# Antibody Fv designs against an Actinomycetes antitoxin VbhA domain-containing protein

Target sequence: MNTEPSYADLFAGLTIAQKWNVHNNIASHVLDGWAPDRDDIADLTALERGDIDGDEYVRRGLARVDARFPDA

Starting Fv, numbered sequentially along each chain: VH: EVQLVESGGGLVKPGGSLKLSCAASGFTFSKAWMSWVRQTPEKRLEWVAMILPVLNIKYYPDSVKGRFTISRDNAKNTLYLQMSSLRSEDTAMYYCARSKGDHGFEYWGQGTLVTVSS VL: DIQMTQSPASQSASLGESVTITCLASQTISNSLAWYQQKPGKSPQLLIYAADNLEDGVPSRFSGSGSGTKFSFKISSLQAEDFVSYYCQQYLTLPLTFGGGTKLEIK

In silico complex, binder last:
Amino acid sequence: MNTEPSYADLFAGLTIAQKWNVHNNIASHVLDGWAPDRDDIADLTALERGDIDGDEYVRRGLARVDARFPDA
Amino acid sequence: EVQLVESGGGLVKPGGSLKLSCAASGFTFSKAWMSWVRQTPEKRLEWVAMILPVLNIKYYPDSVKGRFTISRDNAKNTLYLQMSSLRSEDTAMYYCARSKGDHGFEYWGQGTLVTVSS
Amino acid sequence: DIQMTQSPASQSASLGESVTITCLASQTISNSLAWYQQKPGKSPQLLIYAADNLEDGVPSRFSGSGSGTKFSFKISSLQAEDFVSYYCQQYLTLPLTFGGGTKLEIK
Repeated sequence: MNTEPSYADLFAGLTIAQKWNVHNNIASHVLDGWAPDRDDIADLTALERGDIDGDEYVRRGLARVDARFPDA
Repeated sequence: EVQLVESGGGLVKPGGSLKLSCAASGFTFSKAWMSWVRQTPEKRLEWVAMILPVLNIKYYPDSVKGRFTISRDNAKNTLYLQMSSLRSEDTAMYYCARSKGDHGFEYWGQGTLVTVSS
Repeated sequence: DIQMTQSPASQSASLGESVTITCLASQTISNSLAWYQQKPGKSPQLLIYAADNLEDGVPSRFSGSGSGTKFSFKISSLQAEDFVSYYCQQYLTLPLTFGGGTKLEIK
């Protein structure tokens, strides 16, 4: 039996309004069947926080795909 | 009509434990941001726990972190607060509350009294 | 943590007068401030959100103003039912914090 993951630390530094926006967007996709990992949530919260821009968000996502499927 | 009804309060000795419940109705509980807020005998209001829906992300102030656990049961439309290692300063009226992220607490229950005394 | 300093702790006034209650935040909270009314034996009720927006059904004699660190709450033309307690609350960041409250008493 797996312990439910905690993502509270990834939302650190977000205002309540920012938490509301990014969390509810993630939650909506989870209810539609998305199974995010910790890196997915970390990138979305970093984007909402302004630590990264949209181009860097995309770059990080592509890098994870390349790392998982290096022969492709 | 939104309704929040707390229960489970009572008298408990220091170091004891107590589990509070909040029965919710009149809204989609499974998508709601829920909190517990307490009011001390000195009438100070203190936020003590928040749970975000779906991912069940939980937040606490330092005063209760490690001693209190917020949880929810969406099948029963019920919010919980498990309190342990209770201290006299935890004596308060405990309210459950619903919030939107861009508002304060727009709905409150009637409260349940917790008294921590020898 | 953002400390909210509410003043006065108590205030006497007569029917028909106006009163102003102040909250000071220890750092900017933009406009993420709420005001609550609490009648004896009852839970708090939201009156104002985002510093100056009246919750639906709240009489227009209640108003709020301010941004940043200083916020005011005003009741014009005091009615008998207004002589109860009031609290401010910041909701910009966790931990959520409340002012110490103001008890309004009839002269």

All structures and effects on binding are a model's informed guesses, and none has been measured.

## Design 1

As a result of heavy-chain p.Pro53Leu + p.Lys100Arg + light-chain p.Tyr91Leu, predicted affinity decreases. Leu53 only grazes target His23, losing proline's packing and backbone hydrogen bond. Arg100 meets target Trp20 as lysine does, and position 91 stays marginal. Heavy-chain Trp33 switches its hydrogen bond from target Asn24 to His23, suggesting a shifted fit. The starting Fv remains the current lead.

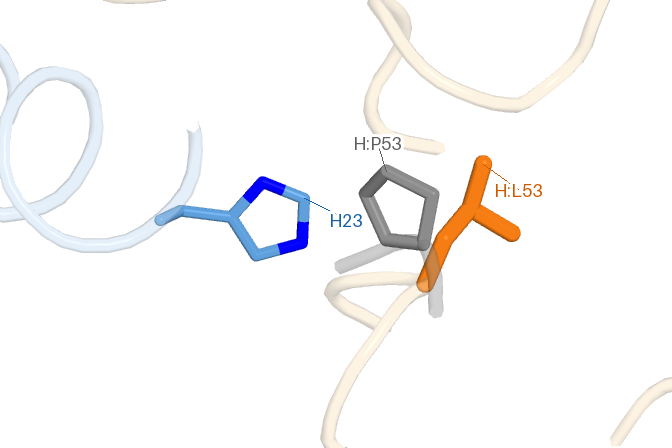
Heavy-chain p.Pro53Leu beside target His23, with the old side chain gray, the new one orange and the target blue. Here and below, any dashes link polar atoms that lie close in one sampled model; the text follows the consensus of the predictions, so the two can differ.

## Design 2

Swapping in heavy-chain p.Tyr59Phe + light-chain p.Tyr91Gly + p.Leu96Ile yields a stronger predicted binder. In heavy-chain CDR2, Phe59 keeps tyrosine's contacts with target Ala8 and Lys19 and adds Phe11, a nonpolar neighbor that may favor a ring without a hydroxyl. In light-chain CDR3, Gly91 remains peripheral, Ile96 still meets target Ile16, and Leu94 gains target Lys19. No mutation can be credited alone, and all three enter the current lead.

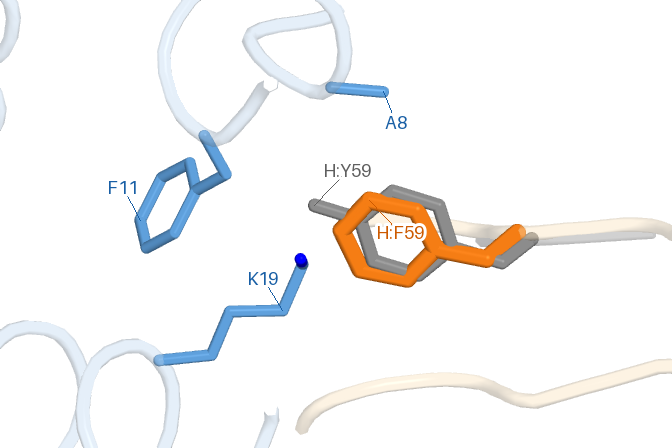
Heavy-chain p.Tyr59Phe with target Ala8, Phe11 and Lys19.

## Design 3

Heavy-chain p.Ser99Met is predicted to be neutral for binding. Ser99, in CDR3, only brushes target Trp20, and methionine finds no stable partner, so the extra hydrophobic bulk appears to go unused. The current lead keeps serine.

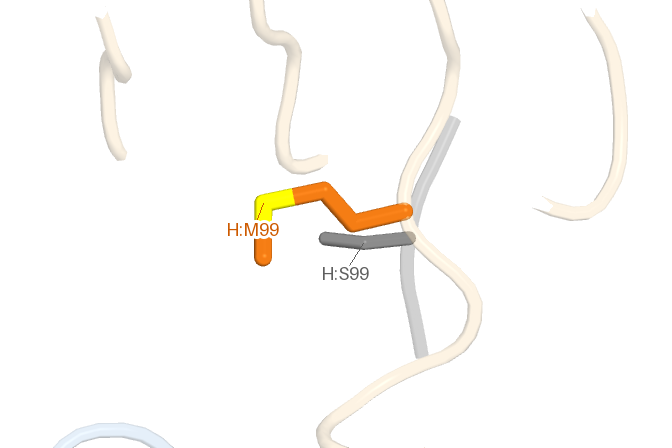
Heavy-chain p.Ser99Met, with no target residue near enough to draw.

## Design 4

With heavy-chain p.Leu55Val, predicted affinity falls sharply. Leu55, in CDR2, lies loosely against target His23, Ile26, Val30 and Ile41, whereas valine only skims Ile26 and Pro36. Heavy-chain Trp33 and Pro53 lose their hydrogen bonds to target Asn24 and His23, and Val54 loses target Leu31. The shorter side chain may leave the loop poorly seated. Leucine stays.

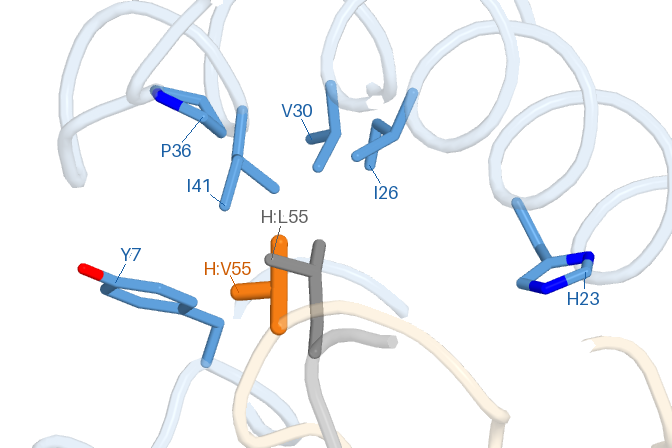
Heavy-chain p.Leu55Val with target Tyr7, His23, Ile26, Val30, Pro36 and Ile41.

## Design 5

Introducing heavy-chain p.Leu52Thr makes the Fv a stronger binder in the model. Like leucine, this CDR2 threonine rests against target His23, but it also hydrogen-bonds to it. Heavy-chain Leu55 settles against target His23 and Ile26, while Lys100 loses target Trp20. A compact hydroxyl-bearing side chain plausibly suits the polar imidazole and lets the loop sit closer. Thr52 joins the current lead.

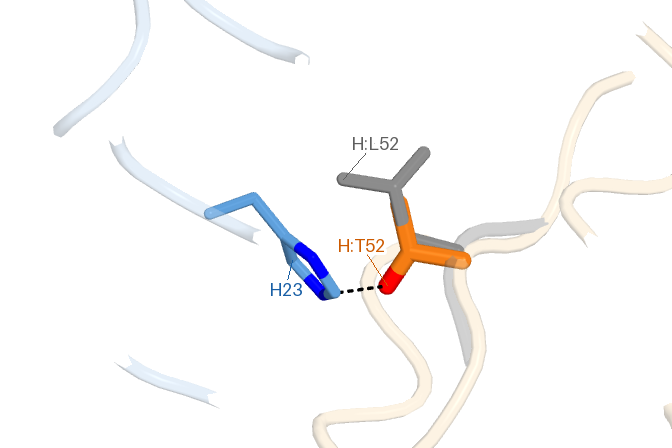
Heavy-chain p.Leu52Thr beside target His23.

## Design 6

Heavy-chain p.Thr52Asn is a heavy loss for predicted binding. Asparagine retains both the packing and the hydrogen bond with target His23, so the contacts do not explain the drop. A hydrogen bond here is evidently not sufficient, and threonine's branched shape may matter. Threonine stays.

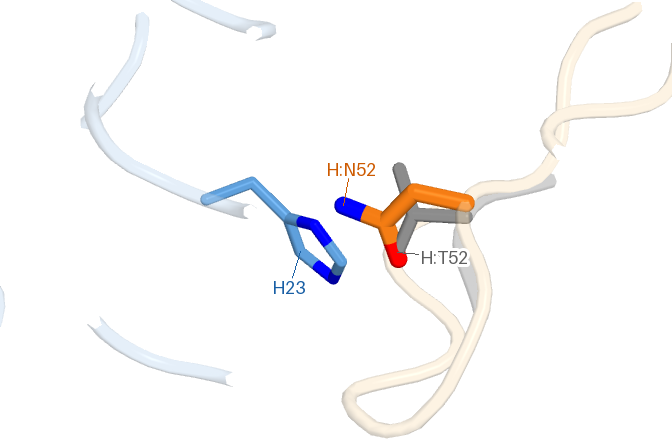
Heavy-chain p.Thr52Asn beside target His23.

## Design 7

Following heavy-chain p.Thr52Ala + p.Gly101Tyr + light-chain p.Leu92Asp, modelled affinity decreases. Ala52 cannot supply the hydroxyl bond to target His23, and Tyr101, like glycine, makes only glancing contact. Asp92 keeps the backbone hydrogen bond to target Ile16 but gives up leucine's packing against Thr15. Heavy-chain Asp102 also loses target Ile16 and Ala17, and Trp33 loses target Lys19. Any of these losses could contribute, and the current lead stands.

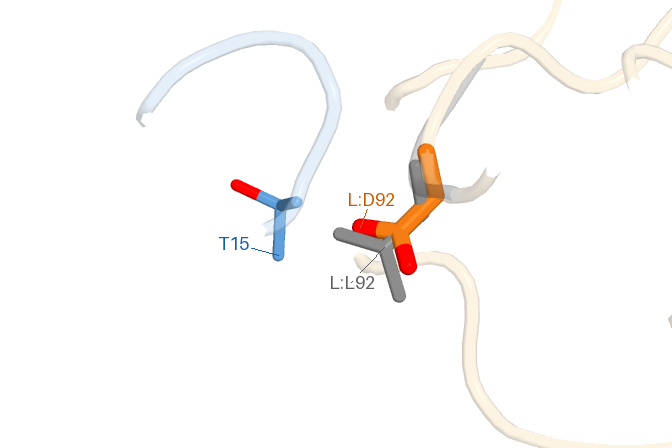
Light-chain p.Leu92Asp beside target Thr15.

## Design 8

Swapping in heavy-chain p.Pro53Thr + p.Ile57Phe + light-chain p.Gly91Asn leaves a much weaker predicted binder. Thr53 loses the backbone hydrogen bond to target His23, although heavy-chain Leu55 gains one. Phe57 covers target Tyr7, Ala8 and Phe11 as isoleucine does and reaches His23, but heavy-chain Phe59 loses Ala8 and Phe11. The larger ring may crowd out its neighbor. Asn91 stays peripheral, and none of these mutations is kept.

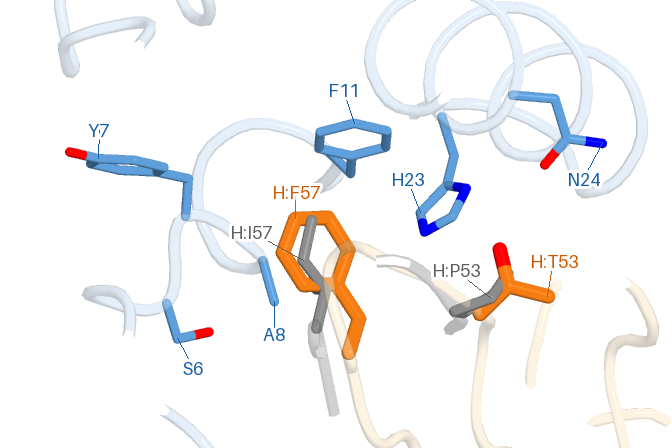
Heavy-chain p.Ile57Phe + p.Pro53Thr with target Tyr7, Ala8, Phe11, His23 and Asn24.

## Design 9

Heavy-chain p.Thr52Pro + p.Phe59Asp + light-chain p.Leu92Phe is a major setback for predicted binding. Asp59 forms a salt bridge with target Lys19 but abandons the ring's contacts with Ala8 and Phe11, probably a poor trade on this nonpolar patch. Heavy-chain positions 52 and 53 both lose their hydrogen bonds to target His23, though Val54 gains one. Phe92 preserves leucine's contacts. The current lead is unchanged.

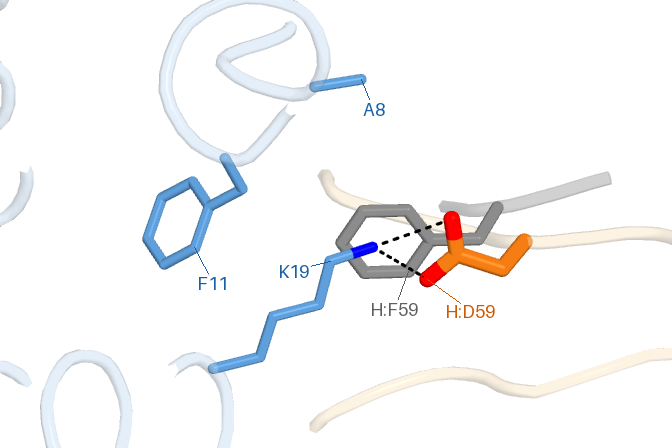
Heavy-chain p.Phe59Asp with target Ala8, Phe11 and Lys19.

## Design 10

As a result of heavy-chain p.Trp33Val + p.Pro53Leu + light-chain p.Leu92Ser, predicted affinity drops steeply. The model cannot place this Fv reliably, so its contacts are unknown. In the current lead, which is retained, CDR1 Trp33 spans target Lys19, Trp20 and His23 and hydrogen-bonds to Asn24. Valine has neither that broad surface nor a side-chain donor, though the other mutations may share responsibility.

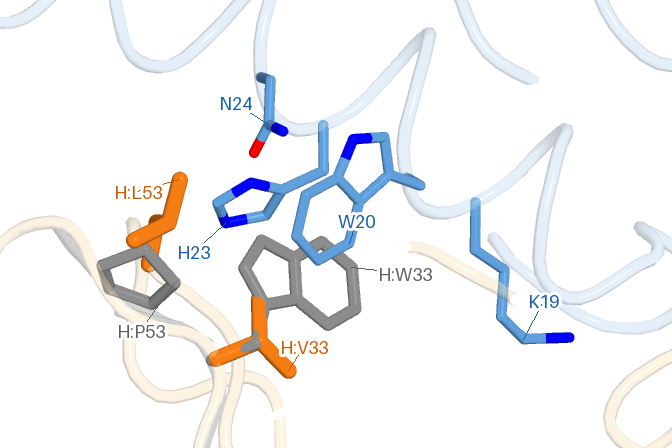
Heavy-chain p.Trp33Val + p.Pro53Leu laid onto the current lead's pose, with target Lys19, Trp20, His23 and Asn24.

## Design 11

Substituting heavy-chain p.Pro53Tyr gives a roughly equal binder in the model. Tyrosine preserves proline's interactions with target His23, adds contact with Asn24 and Ala27, and hydrogen-bonds to Asn24. The additions bring no clear benefit, perhaps because the backbone bond matters more than the side chain. Proline stays.

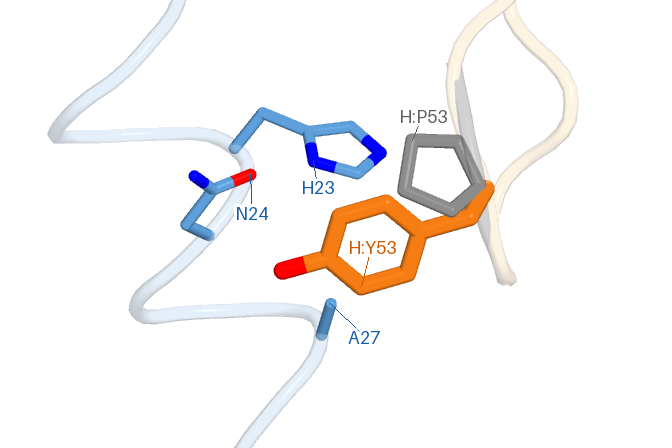
Heavy-chain p.Pro53Tyr with target His23, Asn24 and Ala27.

## Design 12

Heavy-chain p.Leu55Val + p.Ile57Gln + light-chain p.Leu92Pro is strongly unfavorable for predicted binding. No dependable pose emerges. Val55 is already costly alone in design 4, Gln57 puts a polar amide where isoleucine meets target Tyr7, Ala8 and Phe11, and Pro92 may distort the backbone that bonds to target Ile16. The current lead stands.

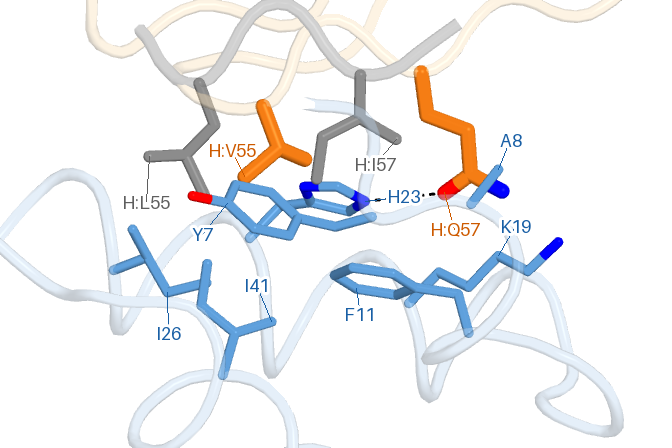
Heavy-chain p.Leu55Val + p.Ile57Gln with target Tyr7, Ala8, Phe11, His23 and Ile26.

## Design 13

With heavy-chain p.Leu55Ala + p.Ile57Leu + light-chain p.Leu92Val, computed affinity decreases greatly. The binding orientation is again uncertain. All three side chains remain nonpolar, which suggests that size and shape also count. Ala55 probably falls short of target His23 and Ile26, but its effect is not isolated. None is carried forward.

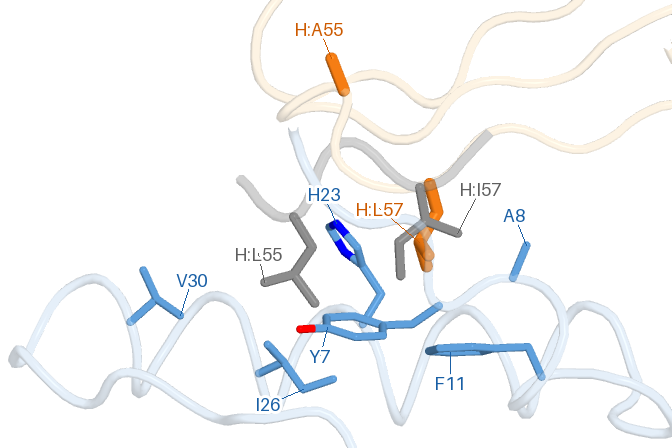
Heavy-chain p.Ile57Leu + p.Leu55Ala with target Tyr7, Ala8, Phe11, His23, Ile26 and Val30.

## Design 14

Swapping in heavy-chain p.Leu55Ile leaves predicted binding about as strong. Isoleucine reproduces leucine's contacts with target His23 and Ile26. Since isoleucine and valine are both β-branched, valine's penalty more likely reflects its smaller size than its branching. The current lead keeps leucine.

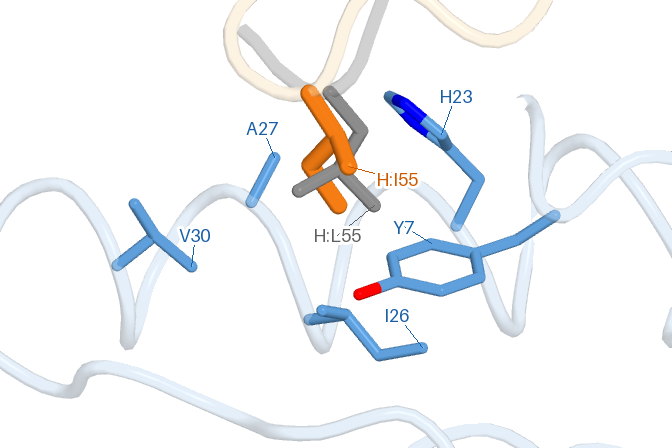
Heavy-chain p.Leu55Ile with target Tyr7, His23, Ile26, Ala27 and Val30.

## Design 15

Heavy-chain p.Pro53Arg + light-chain p.Leu94Thr + p.Ile96Ala is a large step back for modelled binding. Arg53 hydrogen-bonds to target Asn24 but loses His23. Thr94 keeps target Ile16 and loses Lys19, while Ala96 no longer holds Ile16. Thinner hydrophobic cover around Ile16 plausibly compounds the lost backbone bond to His23. The current lead is retained.

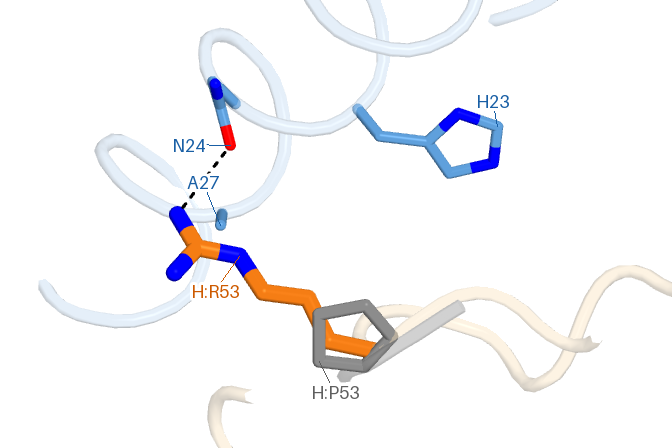
Heavy-chain p.Pro53Arg with target His23, Asn24 and Ala27.

## Design 16

Following heavy-chain p.Ile57Arg + p.Phe59Tyr + p.Gly101Asn, predicted affinity falls markedly. The model settles on no trustworthy complex. Tyr59 is compatible with the starting interface and Gly101 is peripheral, so suspicion falls on Arg57, which would bring a charge to the patch of target Tyr7, Ala8 and Phe11. This remains an inference, and the current lead stands.

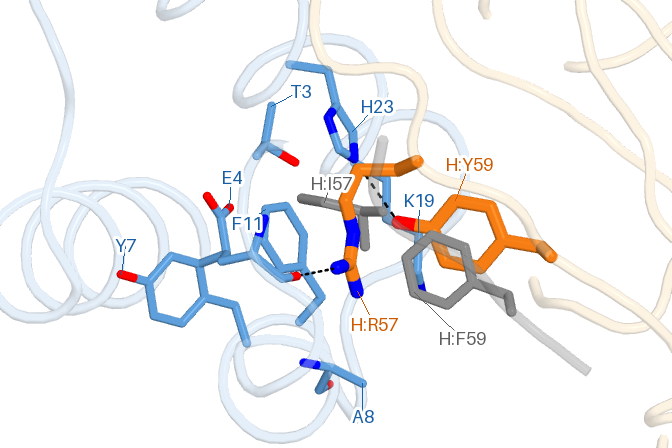
Heavy-chain p.Ile57Arg + p.Phe59Tyr with target Tyr7, Ala8, Phe11, Lys19 and His23.

## Design 17

Introducing heavy-chain p.Thr52Pro + p.Pro53Asp + p.Phe59Val produces a far weaker predicted binder. Its placement is unresolved. Moving the proline may reshape CDR2 at target His23, position 52 loses its hydroxyl, and valine offers target Ala8, Phe11 and Lys19 less surface than phenylalanine. None of the mutations is kept.

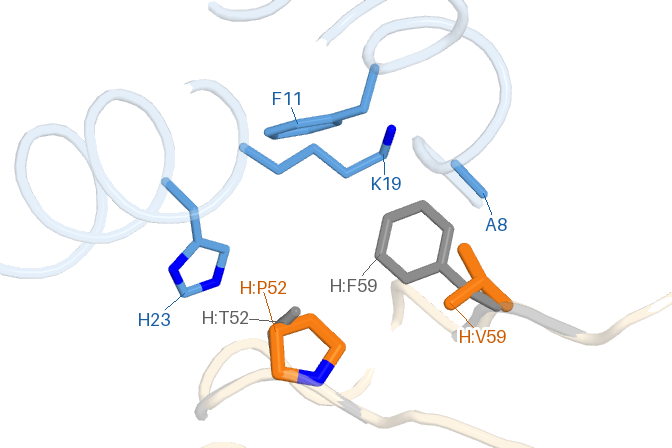
Heavy-chain p.Phe59Val + p.Thr52Pro laid onto the current lead's pose, with target Ala8, Phe11, Lys19 and His23.

## Design 18

Heavy-chain p.Pro53Gly is essentially neutral for predicted binding. Glycine loses proline's packing against target His23 but keeps the backbone hydrogen bond. Heavy-chain Leu55 gains target Ala27 and Val30, and Ile57 gains target His23, which may compensate. Proline stays in the current lead.

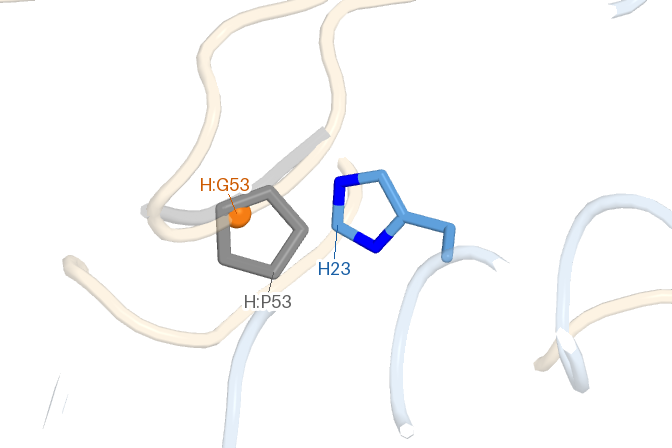
Heavy-chain p.Pro53Gly beside target His23.

## Final design and target preferences

Design 5 is the best overall, combining heavy-chain p.Leu52Thr + p.Tyr59Phe + light-chain p.Tyr91Gly + p.Leu96Ile. It is predicted to bind better than the starting Fv, with a confidently modelled interface.

Final sequence: VH: EVQLVESGGGLVKPGGSLKLSCAASGFTFSKAWMSWVRQTPEKRLEWVAMITPVLNIKFYPDSVKGRFTISRDNAKNTLYLQMSSLRSEDTAMYYCARSKGDHGFEYWGQGTLVTVSS VL: DIQMTQSPASQSASLGESVTITCLASQTISNSLAWYQQKPGKSPQLLIYAADNLEDGVPSRFSGSGSGTKFSFKISSLQAEDFVSYYCQQGLTLPITFGGGTKLEIK

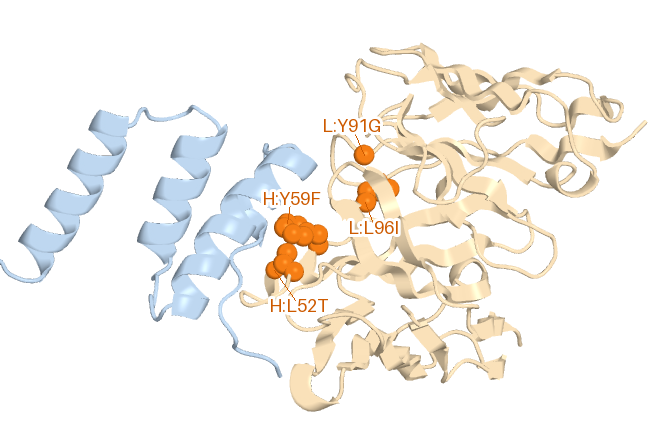
The final complex, with the target pale blue, the Fv pale orange and the mutated side chains as orange spheres.

The predictions favor a close fit around target His23. Heavy-chain Trp33 supplies a broad ring there and a hydrogen bond to target Asn24, while position 52 does best with threonine. Position 53 accepts proline, tyrosine or glycine, all of which keep the backbone bond to His23.

The nonpolar surfaces favor hydrophobic side chains of matching size. On the heavy chain, these are Val54 against target Ala27, Val30 and Leu31, leucine or isoleucine at 55 against target Ile26, and Ile57 with Phe59 over the patch around target Ala8 and Phe11. Light-chain Leu92, Leu94 and Ile96 surround target Thr15 and Ile16, with Leu92 adding a backbone hydrogen bond.

The clearest mutations to avoid are asparagine at heavy-chain 52 and valine at heavy-chain 55. On the weaker evidence of combined mutations, the predictions also disfavor polar or charged residues at heavy-chain 57 and 59, and smaller side chains at heavy-chain 33 or light-chain 94 and 96.